# Minibinder swaps against the large T antigen helicase domain

The chemical problem at this site was to cover a helical surface of valine, leucine and isoleucine side chains while accommodating the charged and polar groups around it. The target was the SF3 helicase domain of large T antigen from budgerigar fledgling disease virus.

Target sequence: PDVDVIVDILQTMVKNPPKRRYYIFKGPVNTGKTTVAAAILALCTGASLNVNGTPDRLQFELGCAIDQFMVLFEDVKGTPEPDTNLPSGFGMVNLDNLRDHLEGSVPVNLERKHQNKVSQIFPPGIITMNNYVLPHTIQARARTLVNFKHIKVYAKALRNN

Starting binder sequence: SPKRKLTREEYRELRQQVWGEIFDDVERELRRIARRIKRKAKREGLTAFEAIMELLREARPLFAKARAYTDRRVAEKAAQQ

In silico complex, binder last:
């Protein structure tokens, strides 16, 4: 990623357009993806959501987005890519079921524990993920897939002796 | 007549309206910051990560000011209804 990609993200969070309002930060650990995502979330004063849990827990987790400027779906798990030593998870399936939330064209029902239900357009945001399979349906709803690659940074430095 | 309390939906709509009023100004200032950061990164040899983090740091007062303005304007508009 570069400065221009970050500007595009911030403008999307401010404008909150219908459709294509999610950015996917994909890459292995130690690529800076989480640090950058957390800094954007702090700047925009949004909410971080864990969608790797069961469907019942998901409903109340999504309620944390009520009146938030943006959301961060942090560390979303799914089917690991081949030859990765990653734990499987249900986060990608859960996201795939949140079409109206991610699209932002119609209000969705949200609730917090012990509070009345709210109907609102779900906020735009960022999805961070490791090397899990990215379903085409989720990628098609995203504005930009941002690959955090550190092959040159994490590759063994060539020594000039 | 007495002022009524805005619904959550009405408050959200007013907030969105106010953000629409200042969107072009926020975008313009953000692009100005980005241009300055890119020049600095070239001049000082900053990595992409360093430049991104500098941008996000320098954008903090811009977003704080925008939020404060938005809160004031929403309150003003709510009082007019």
């Amino acid at each position: 990623p570069d400065v221009d990609v970050i500007v595009d993200i911030l403008q999307t969070m401010v404008k909150n357009p219908p459709k294509r309002r999610y950015y996917i930060f994909k890459g292995p650990v130690n690529t800076g993806k989480t640090t950058v995502a957390a800094a954007i979330l702090a700047l925009c004063t949004g909410a971080s959501l864990n969608v790797n849990g069961t469907p019942d827990r998901l409903q109340f987790e999504l309620g944390c987005a009520i009146d938030q400027f943006m959301v961060l779906f942090e560390d979303v798990k799914g089917t690991p890519e081949p030859d990765t030593n990653l734990p499987s998870g249900f986060g990608m399936v859960n996201l795939d079921n949140l079409r109206d939330h991610l699209e932002g064209s119609v209000p969705v029902n949200l609730e917090r524990k012990h509070q009345n239900k709210v109907s609102q357009i779900f906020p735009p945001g960022i999805i961070t993920m490791n090397n899990y399979v990215l379903p085409h349906t989720i990628q098609a709803r995203a504005r930009t897939l941002v690959n955090f690659k550190h092959i040159k940074v994490y590759a063994k430095a060539l020594r000039n002796n | 007549s007495p002022k009524r309390k805005l619904t959550r939906e009405e408050y959200r709509e007013l907030r969105q309206q106010v953000w629409g009023e200042i969107f072009d100004d926020v975008e313009r200032e953000l692009r100005r910051i980005a241009r300055r950061i890119k020049r600095k990164a070239k001049r000082e040899g900053l990595t992409a990560f360093e430049a991104i983090m500098e941008l996000l740091r320098e954008a903090r007062p811009l977003f704080a000011k925008a939020r404060a303005y938005t809160d004031r304007r929403v309150a003003e508009k709510a009082a007019q209804q």

The 81-residue binder met the target with two helices. All structures and effects on binding were computed predictions, and none was measured. Each mutant was made from and compared with the parent sequence, meaning the best design up to that point, and its swaps were carried forward only where stated.

1. Binder phenylalanine 49 to glutamine replaced a second-helix ring that lay against target Thr35 and Val36. This mutant was predicted to underperform the parent sequence in binding. Gln49 only grazed target Thr31 and Gly32, and binder Arg12 lost its salt bridge to target Asp67. A polar amide probably suited this position less than a largely nonpolar side chain.

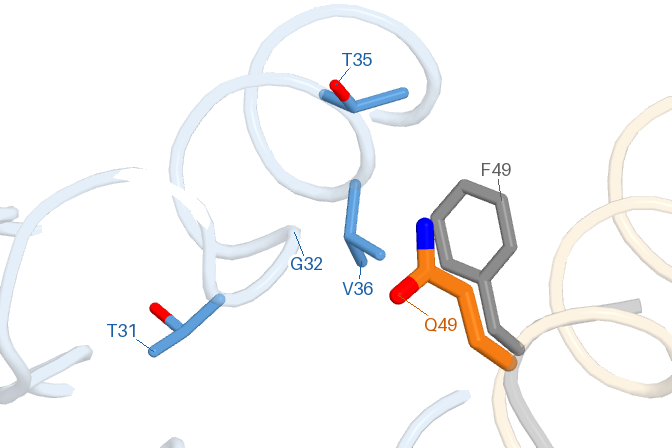
Phenylalanine 49 (gray, old) to glutamine (orange, new), with target Thr31, Gly32, Thr35 and Val36 in blue. Here and below, any dashes link polar atoms that lie close in one sampled model; the description keeps to bonds found in a majority of the models.

2. Arginine 31 to aspartate, phenylalanine 49 to methionine and arginine 67 to valine came together. Arg31 had brushed target Gln11, Phe49 had covered target Thr35 and Val36, and Arg67 had touched target Thr45 and hydrogen-bonded to the target's Leu43 backbone. The swaps were expected to leave the binder about equally potent. Asp31 hydrogen-bonded to Gln11, Met49 kept Val36, and Val67 made no lasting contact, so gains and losses may have balanced.

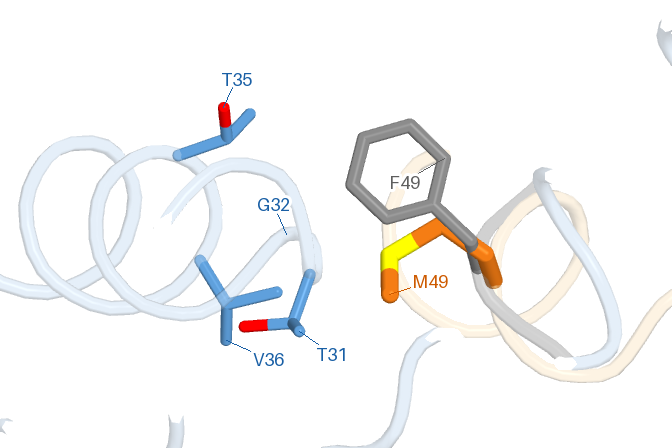
Phenylalanine 49 to methionine, with target Thr31, Gly32, Thr35 and Val36.

3. Alanine 48 to lysine lengthened a second-helix residue that just reached target Pro1. The prediction: essentially no change in binding. Lys48 hydrogen-bonded to the backbone of target Val153, but tethering a flexible, well-solvated side chain may have cost what the bond provided.

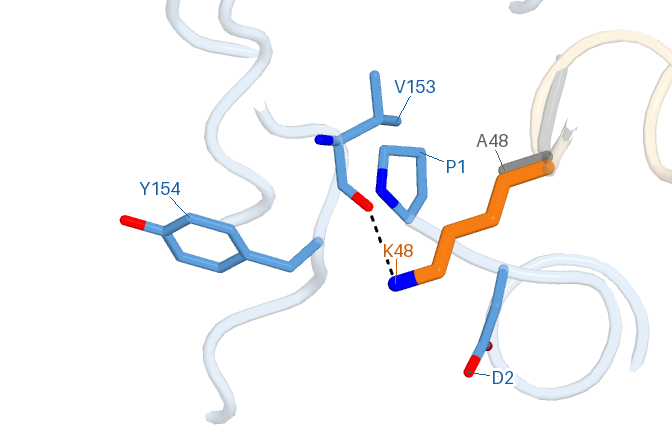
Alanine 48 to lysine, with target Pro1, Asp2, Val153 and Tyr154.

4. This mutant combined tryptophan 19 to tyrosine, phenylalanine 49 to leucine and phenylalanine 63 to leucine. On the target, the old rings had touched Val14 and Phe69; Thr35 and Val36; and Leu10, Val14 and Leu43, respectively. Predicted binding remained comparable. The binder shifted, with Tyr19 hydrogen-bonding to target Gln11, Leu49 meeting target Ile151, and Leu63 keeping Leu10 and Leu43. The repositioning may have compensated for the smaller side chains.

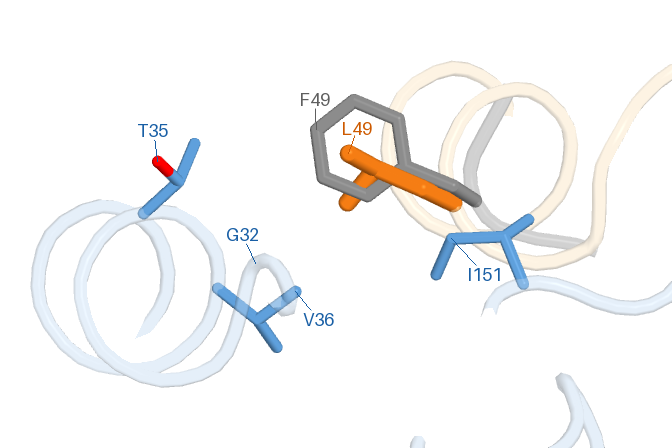
Phenylalanine 49 to leucine, with target Gly32, Thr35, Val36 and Ile151.

5. Leucine 30 to phenylalanine altered a first-helix residue resting on target Leu10. The mutant fell far short of the parent sequence in modelled binding. Phe30 reached target Val7 as well as Leu10, but binder Phe23 lost target Lys15 and binder Glu27 lost target Gln11. The rigid ring was probably too bulky to let the helix sit as before.

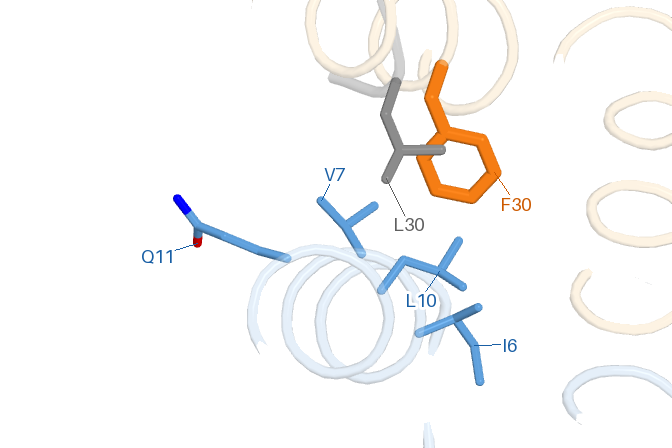
Leucine 30 to phenylalanine, with target Ile6, Val7, Leu10 and Gln11.

6. Glutamate 27 to tyrosine removed a first-helix charge that leaned on target Gln11. The swap was predicted to leave potency about the same. Tyr27 touched target Val7 and hydrogen-bonded to Gln11. These added contacts did not explain the flat result.

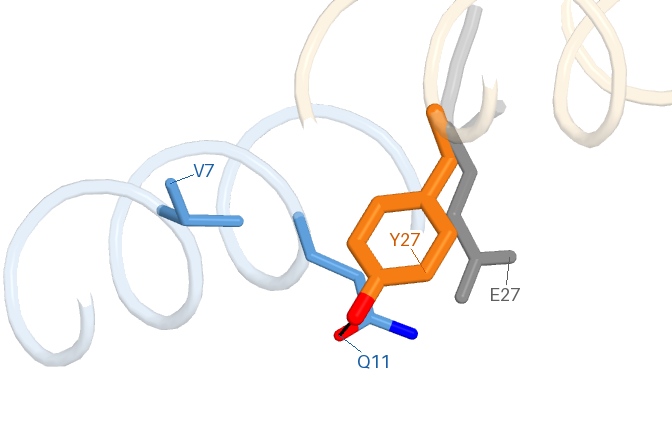
Glutamate 27 to tyrosine, with target Val7 and Gln11.

7. Leucine 30 to valine and arginine 60 to isoleucine changed residues that touched target Leu10 and Leu43, respectively. The computed result: no appreciable change in binding. Val30 met target Val7 instead, and Ile60 scarcely reached Leu43. Position 30 seemed to tolerate a smaller aliphatic group more readily than a ring.

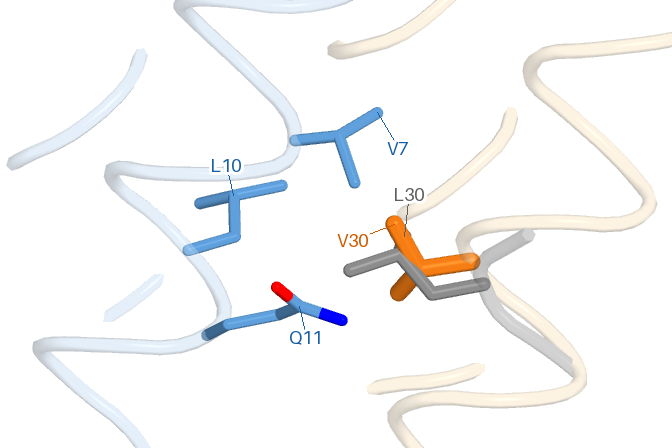
Leucine 30 to valine, with target Val7, Leu10 and Gln11.

8. Phenylalanine 63 to tryptophan, alanine 66 to asparagine and arginine 67 to isoleucine all lay on the second helix. Phe63 had covered target Leu10, Val14 and Leu43, Ala66 had no stable partner, and Arg67 had engaged target Leu43 and Thr45. Modelled binding stayed comparable. Trp63 additionally reached target Cys44 and Phe69, while Asn66 and Ile67 made no persistent contact. Losing the arginine may have offset the broader ring.

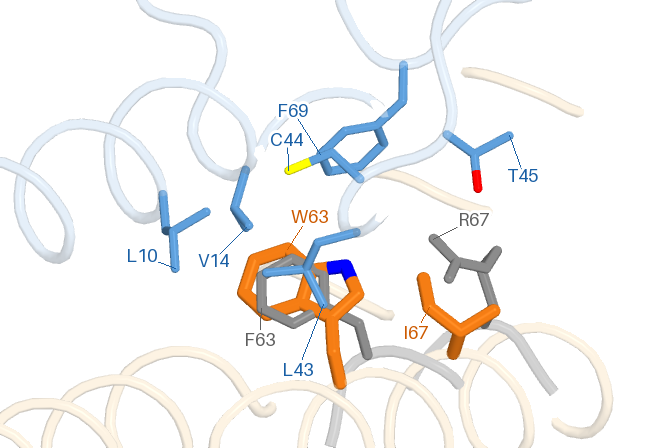
Phenylalanine 63 to tryptophan and arginine 67 to isoleucine, with target Leu10, Val14, Leu43, Cys44, Thr45 and Phe69.

9. Phenylalanine 63 to tryptophan, made alone, enlarged the ring over target Leu10, Val14 and Leu43. This mutant slightly outperformed the parent sequence in predicted binding and replaced it. Trp63 kept those partners, added target Cys44 and Phe69, and hydrogen-bonded to the Leu43 backbone. The indole probably filled the hydrophobic patch better while supplying a donor that phenylalanine lacks. Elsewhere, binder Arg31 formed a salt bridge with target Asp4.

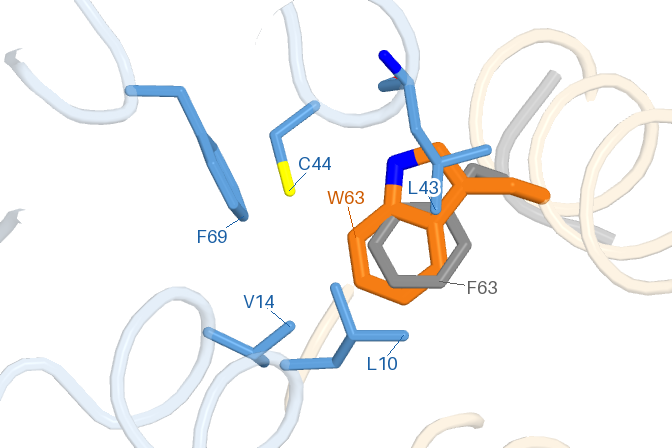
Phenylalanine 63 to tryptophan, with target Leu10, Val14, Leu43, Cys44 and Phe69.

10. Phenylalanine 23 to glutamate came with arginine 31 to lysine and threonine 47 to serine. Phe23 had touched target Gln11 and Val14, Arg31 had paired with target Asp4 and Asp8, and the binder's loop residue Thr47 had no regular partner. The swaps were expected to render the binder slightly less potent. Glu23 lay against target Lys15, Lys31 lost the salt bridges, and Ser47 stayed free. Lost packing or charge pairing could have been responsible.

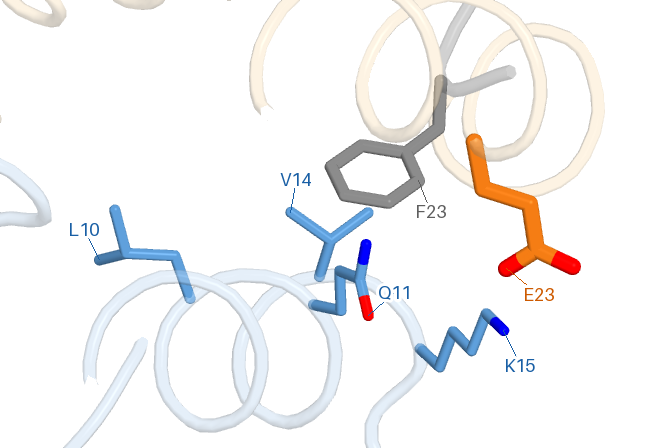
Phenylalanine 23 to glutamate, with target Leu10, Gln11, Val14 and Lys15.

11. Arginine 31 to aspartate reversed the charge of a residue that paired with target Asp4 and Asp8 and rested on target Val7. The prediction: a worse binder. Asp31 only skimmed target Val7 and Gln11. It probably surrendered the salt bridges without replacing them, whereas in mutant 2 it had none to lose and gained a hydrogen bond.

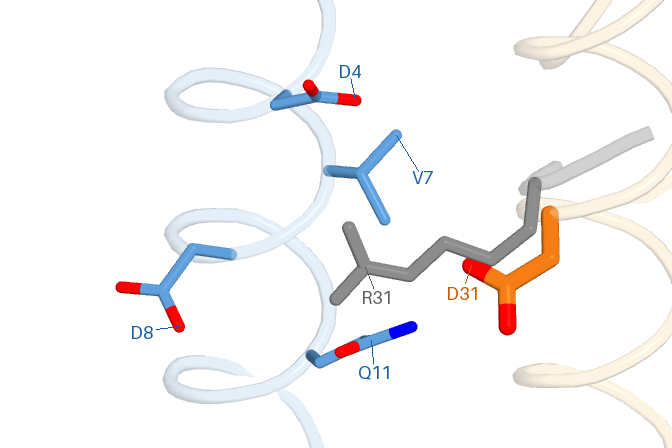
Arginine 31 to aspartate, with target Asp4, Val7, Asp8 and Gln11.

12. Phenylalanine 23 to alanine, arginine 31 to aspartate and arginine 60 to glycine were combined. Phe23 had lain on target Gln11 and Val14, Arg31 had paired with target Asp4 and Asp8, and Arg60 had grazed target Leu43. Predicted binding improved, and the mutant became the parent sequence. Ala23 touched target Lys15, Asp31 hydrogen-bonded to Gln11, and Gly60 remained marginal. Binder Trp19 gained a hydrogen bond to the Val14 backbone, and binder Asp24 a salt bridge to Lys15. Less bulk may have let the first helix settle into these polar contacts, though no single swap could be credited.

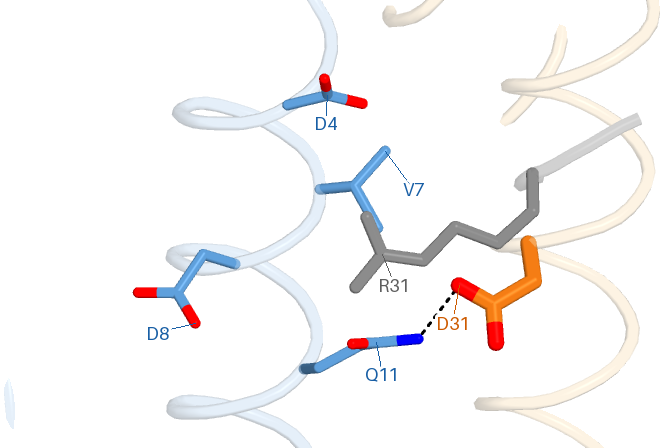
Arginine 31 to aspartate, beside target Asp4, Val7, Asp8 and Gln11.

13. Phenylalanine 49 to tyrosine and leucine 56 to tryptophan altered the second helix, where Phe49 had met target Thr35 and Val36, and Leu56 target Ile6 and Ile40. The mutant roughly matched the parent sequence in computed binding. Tyr49 had no consistent contact, while Trp56 added target Ala39 and Leu43, perhaps making up the loss.

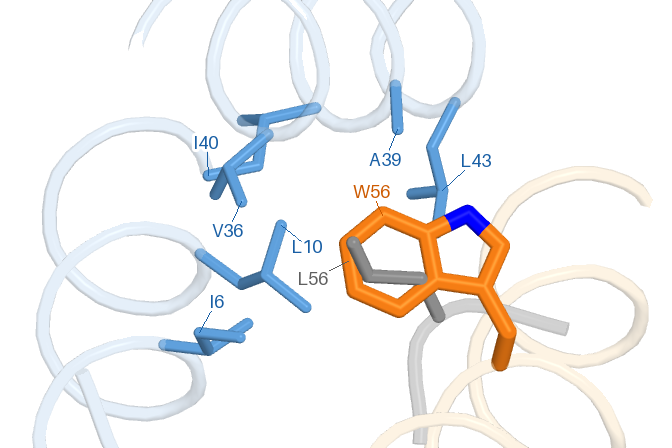
Leucine 56 to tryptophan, with target Ile6, Leu10, Val36, Ala39, Ile40 and Leu43.

14. Leucine 56 to valine shortened the side chain against target Ile6 and Ile40. The binder was predicted to stay about equally potent. Val56 met target Ala39 and Leu43 instead, suggesting that this broad nonpolar patch could accept hydrophobic groups of several sizes.

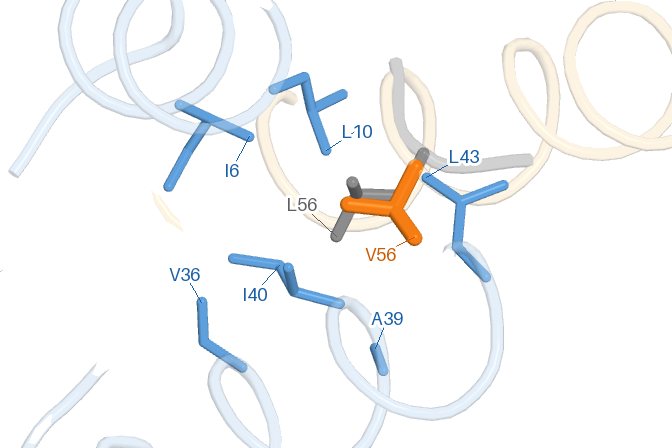
Leucine 56 to valine, with target Ile6, Leu10, Val36, Ala39, Ile40 and Leu43.

15. Tryptophan 19 to methionine replaced a first-helix ring that touched target Val14 and Phe69 and hydrogen-bonded to the Val14 backbone. The modelled outcome: a worse binder. Met19 kept both neighbours but lost the hydrogen bond. Since tyrosine had been tolerated in mutant 4, the position probably favored a ring able to donate such a bond.

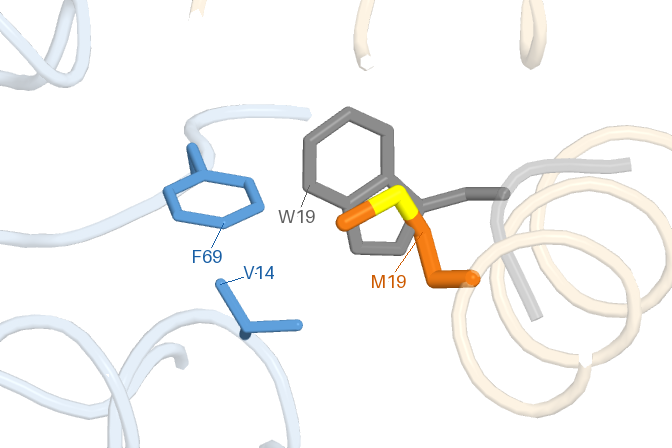
Tryptophan 19 to methionine, with target Val14 and Phe69.

16. Leucine 30 to tyrosine was paired with alanine 59 to tryptophan. Leu30 had rested on target Leu10, and Ala59 had lightly touched target Leu10 and Leu43. Predicted binding deteriorated sharply. Tyr30 kept Leu10, and Trp59 spread across target Ile6, Val7, Leu10 and Leu43, but binder Ala23 and Glu27 lost contacts. Crowding around Leu10 seemed likely, as in mutant 5, although the tryptophan's share was unknown.

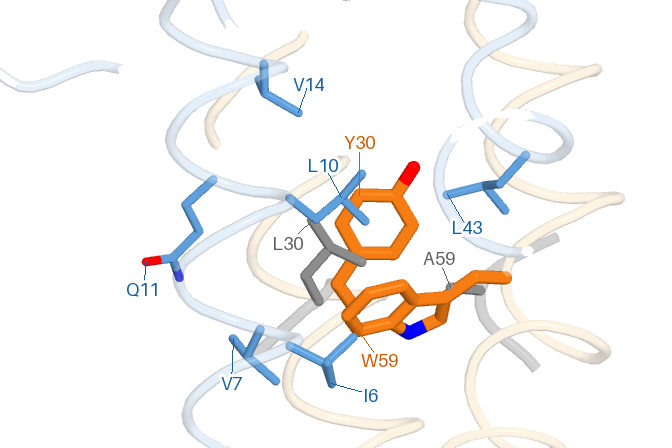
Alanine 59 to tryptophan and leucine 30 to tyrosine, with target Ile6, Val7, Leu10, Gln11, Val14 and Leu43.

17. Valine 26 to isoleucine accompanied arginine 67 to valine. Val26 had touched target Val14, while Arg67 had hydrogen-bonded to target Thr45 and the Cys44 backbone and leaned on target Phe69. The mutant was predicted to outperform the parent sequence slightly, and both swaps were kept. Ile26 stayed on Val14, and Val67 retained only Phe69. A closer nonpolar fit was possible, but the contacts did not explain the gain.

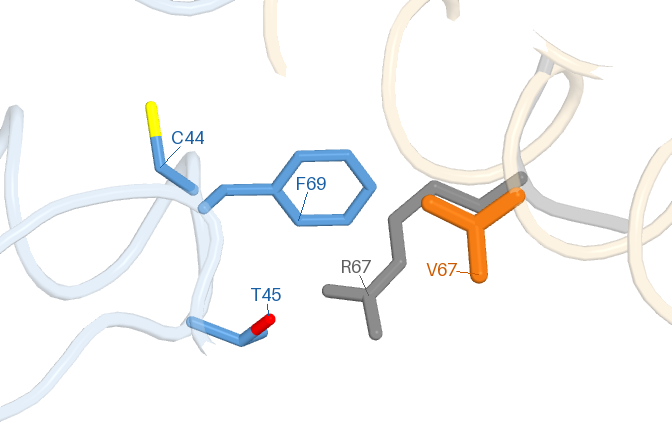
Arginine 67 to valine, with target Cys44, Thr45 and Phe69.

18. Glutamate 27 to asparagine came with glycine 60 to methionine. Glu27 had engaged target Gln11 and formed a salt bridge with target Lys15, and Gly60 had just reached target Leu43. The swaps were expected to leave potency about equal. Asn27 lost the salt bridge but kept its backbone hydrogen bond to Gln11 and touched target Val14, perhaps an even trade. Met60 still only brushed Leu43.

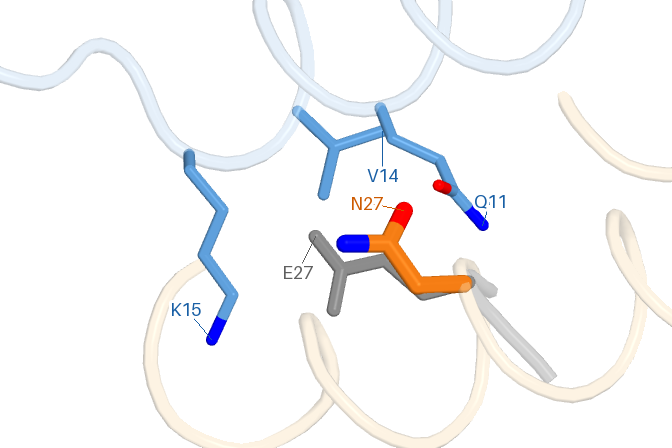
Glutamate 27 to asparagine, with target Gln11, Val14 and Lys15.

The best design overall was mutant 17, which had a confidently modelled interface and was predicted to bind far better than the start. It carried phenylalanine 23 to alanine, valine 26 to isoleucine, arginine 31 to aspartate, arginine 60 to glycine, phenylalanine 63 to tryptophan and arginine 67 to valine.

Final binder sequence: SPKRKLTREEYRELRQQVWGEIADDIERELDRIARRIKRKAKREGLTAFEAIMELLREAGPLWAKAVAYTDRRVAEKAAQQ

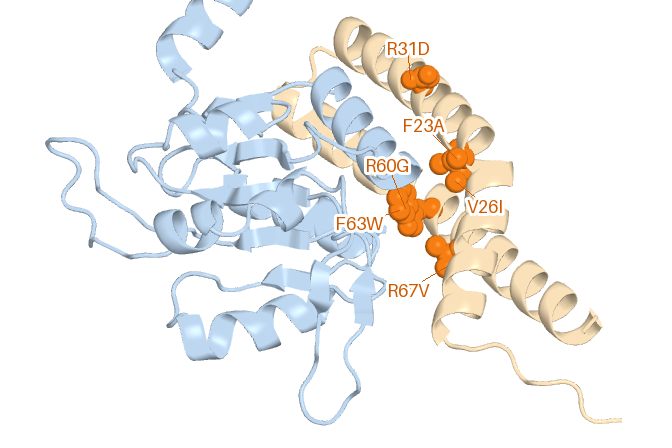
The whole final complex, with the target pale blue, the binder pale orange and side chains that differ from the start as orange spheres.

The predictions favored a hydrophobic core with a tryptophan at binder position 63, over target Val14, Leu43 and Phe69, and a hydrogen-bonding ring at 19. They favored a modest aliphatic side chain at binder position 30, against target Leu10, and a largely nonpolar one at 49. Binder Ile52, Leu55 and Leu56 gathered around target Ile6, with position 56 accepting both smaller and larger hydrophobic groups.

Around that core, the favored design paired binder Arg8 and Arg12 with target Asp67, binder Lys38 with target Asp4, and binder Asp24 and Glu27 with target Lys15, although most of these pairs were never tested by a swap. Aspartate at binder position 31 was part of a gain only alongside small residues at 23 and 60. The binder changes to avoid, on these predictions, were glutamine at 49, methionine at 19, an uncompensated loss of salt bridges at 31 and, above all, an aromatic ring at 30.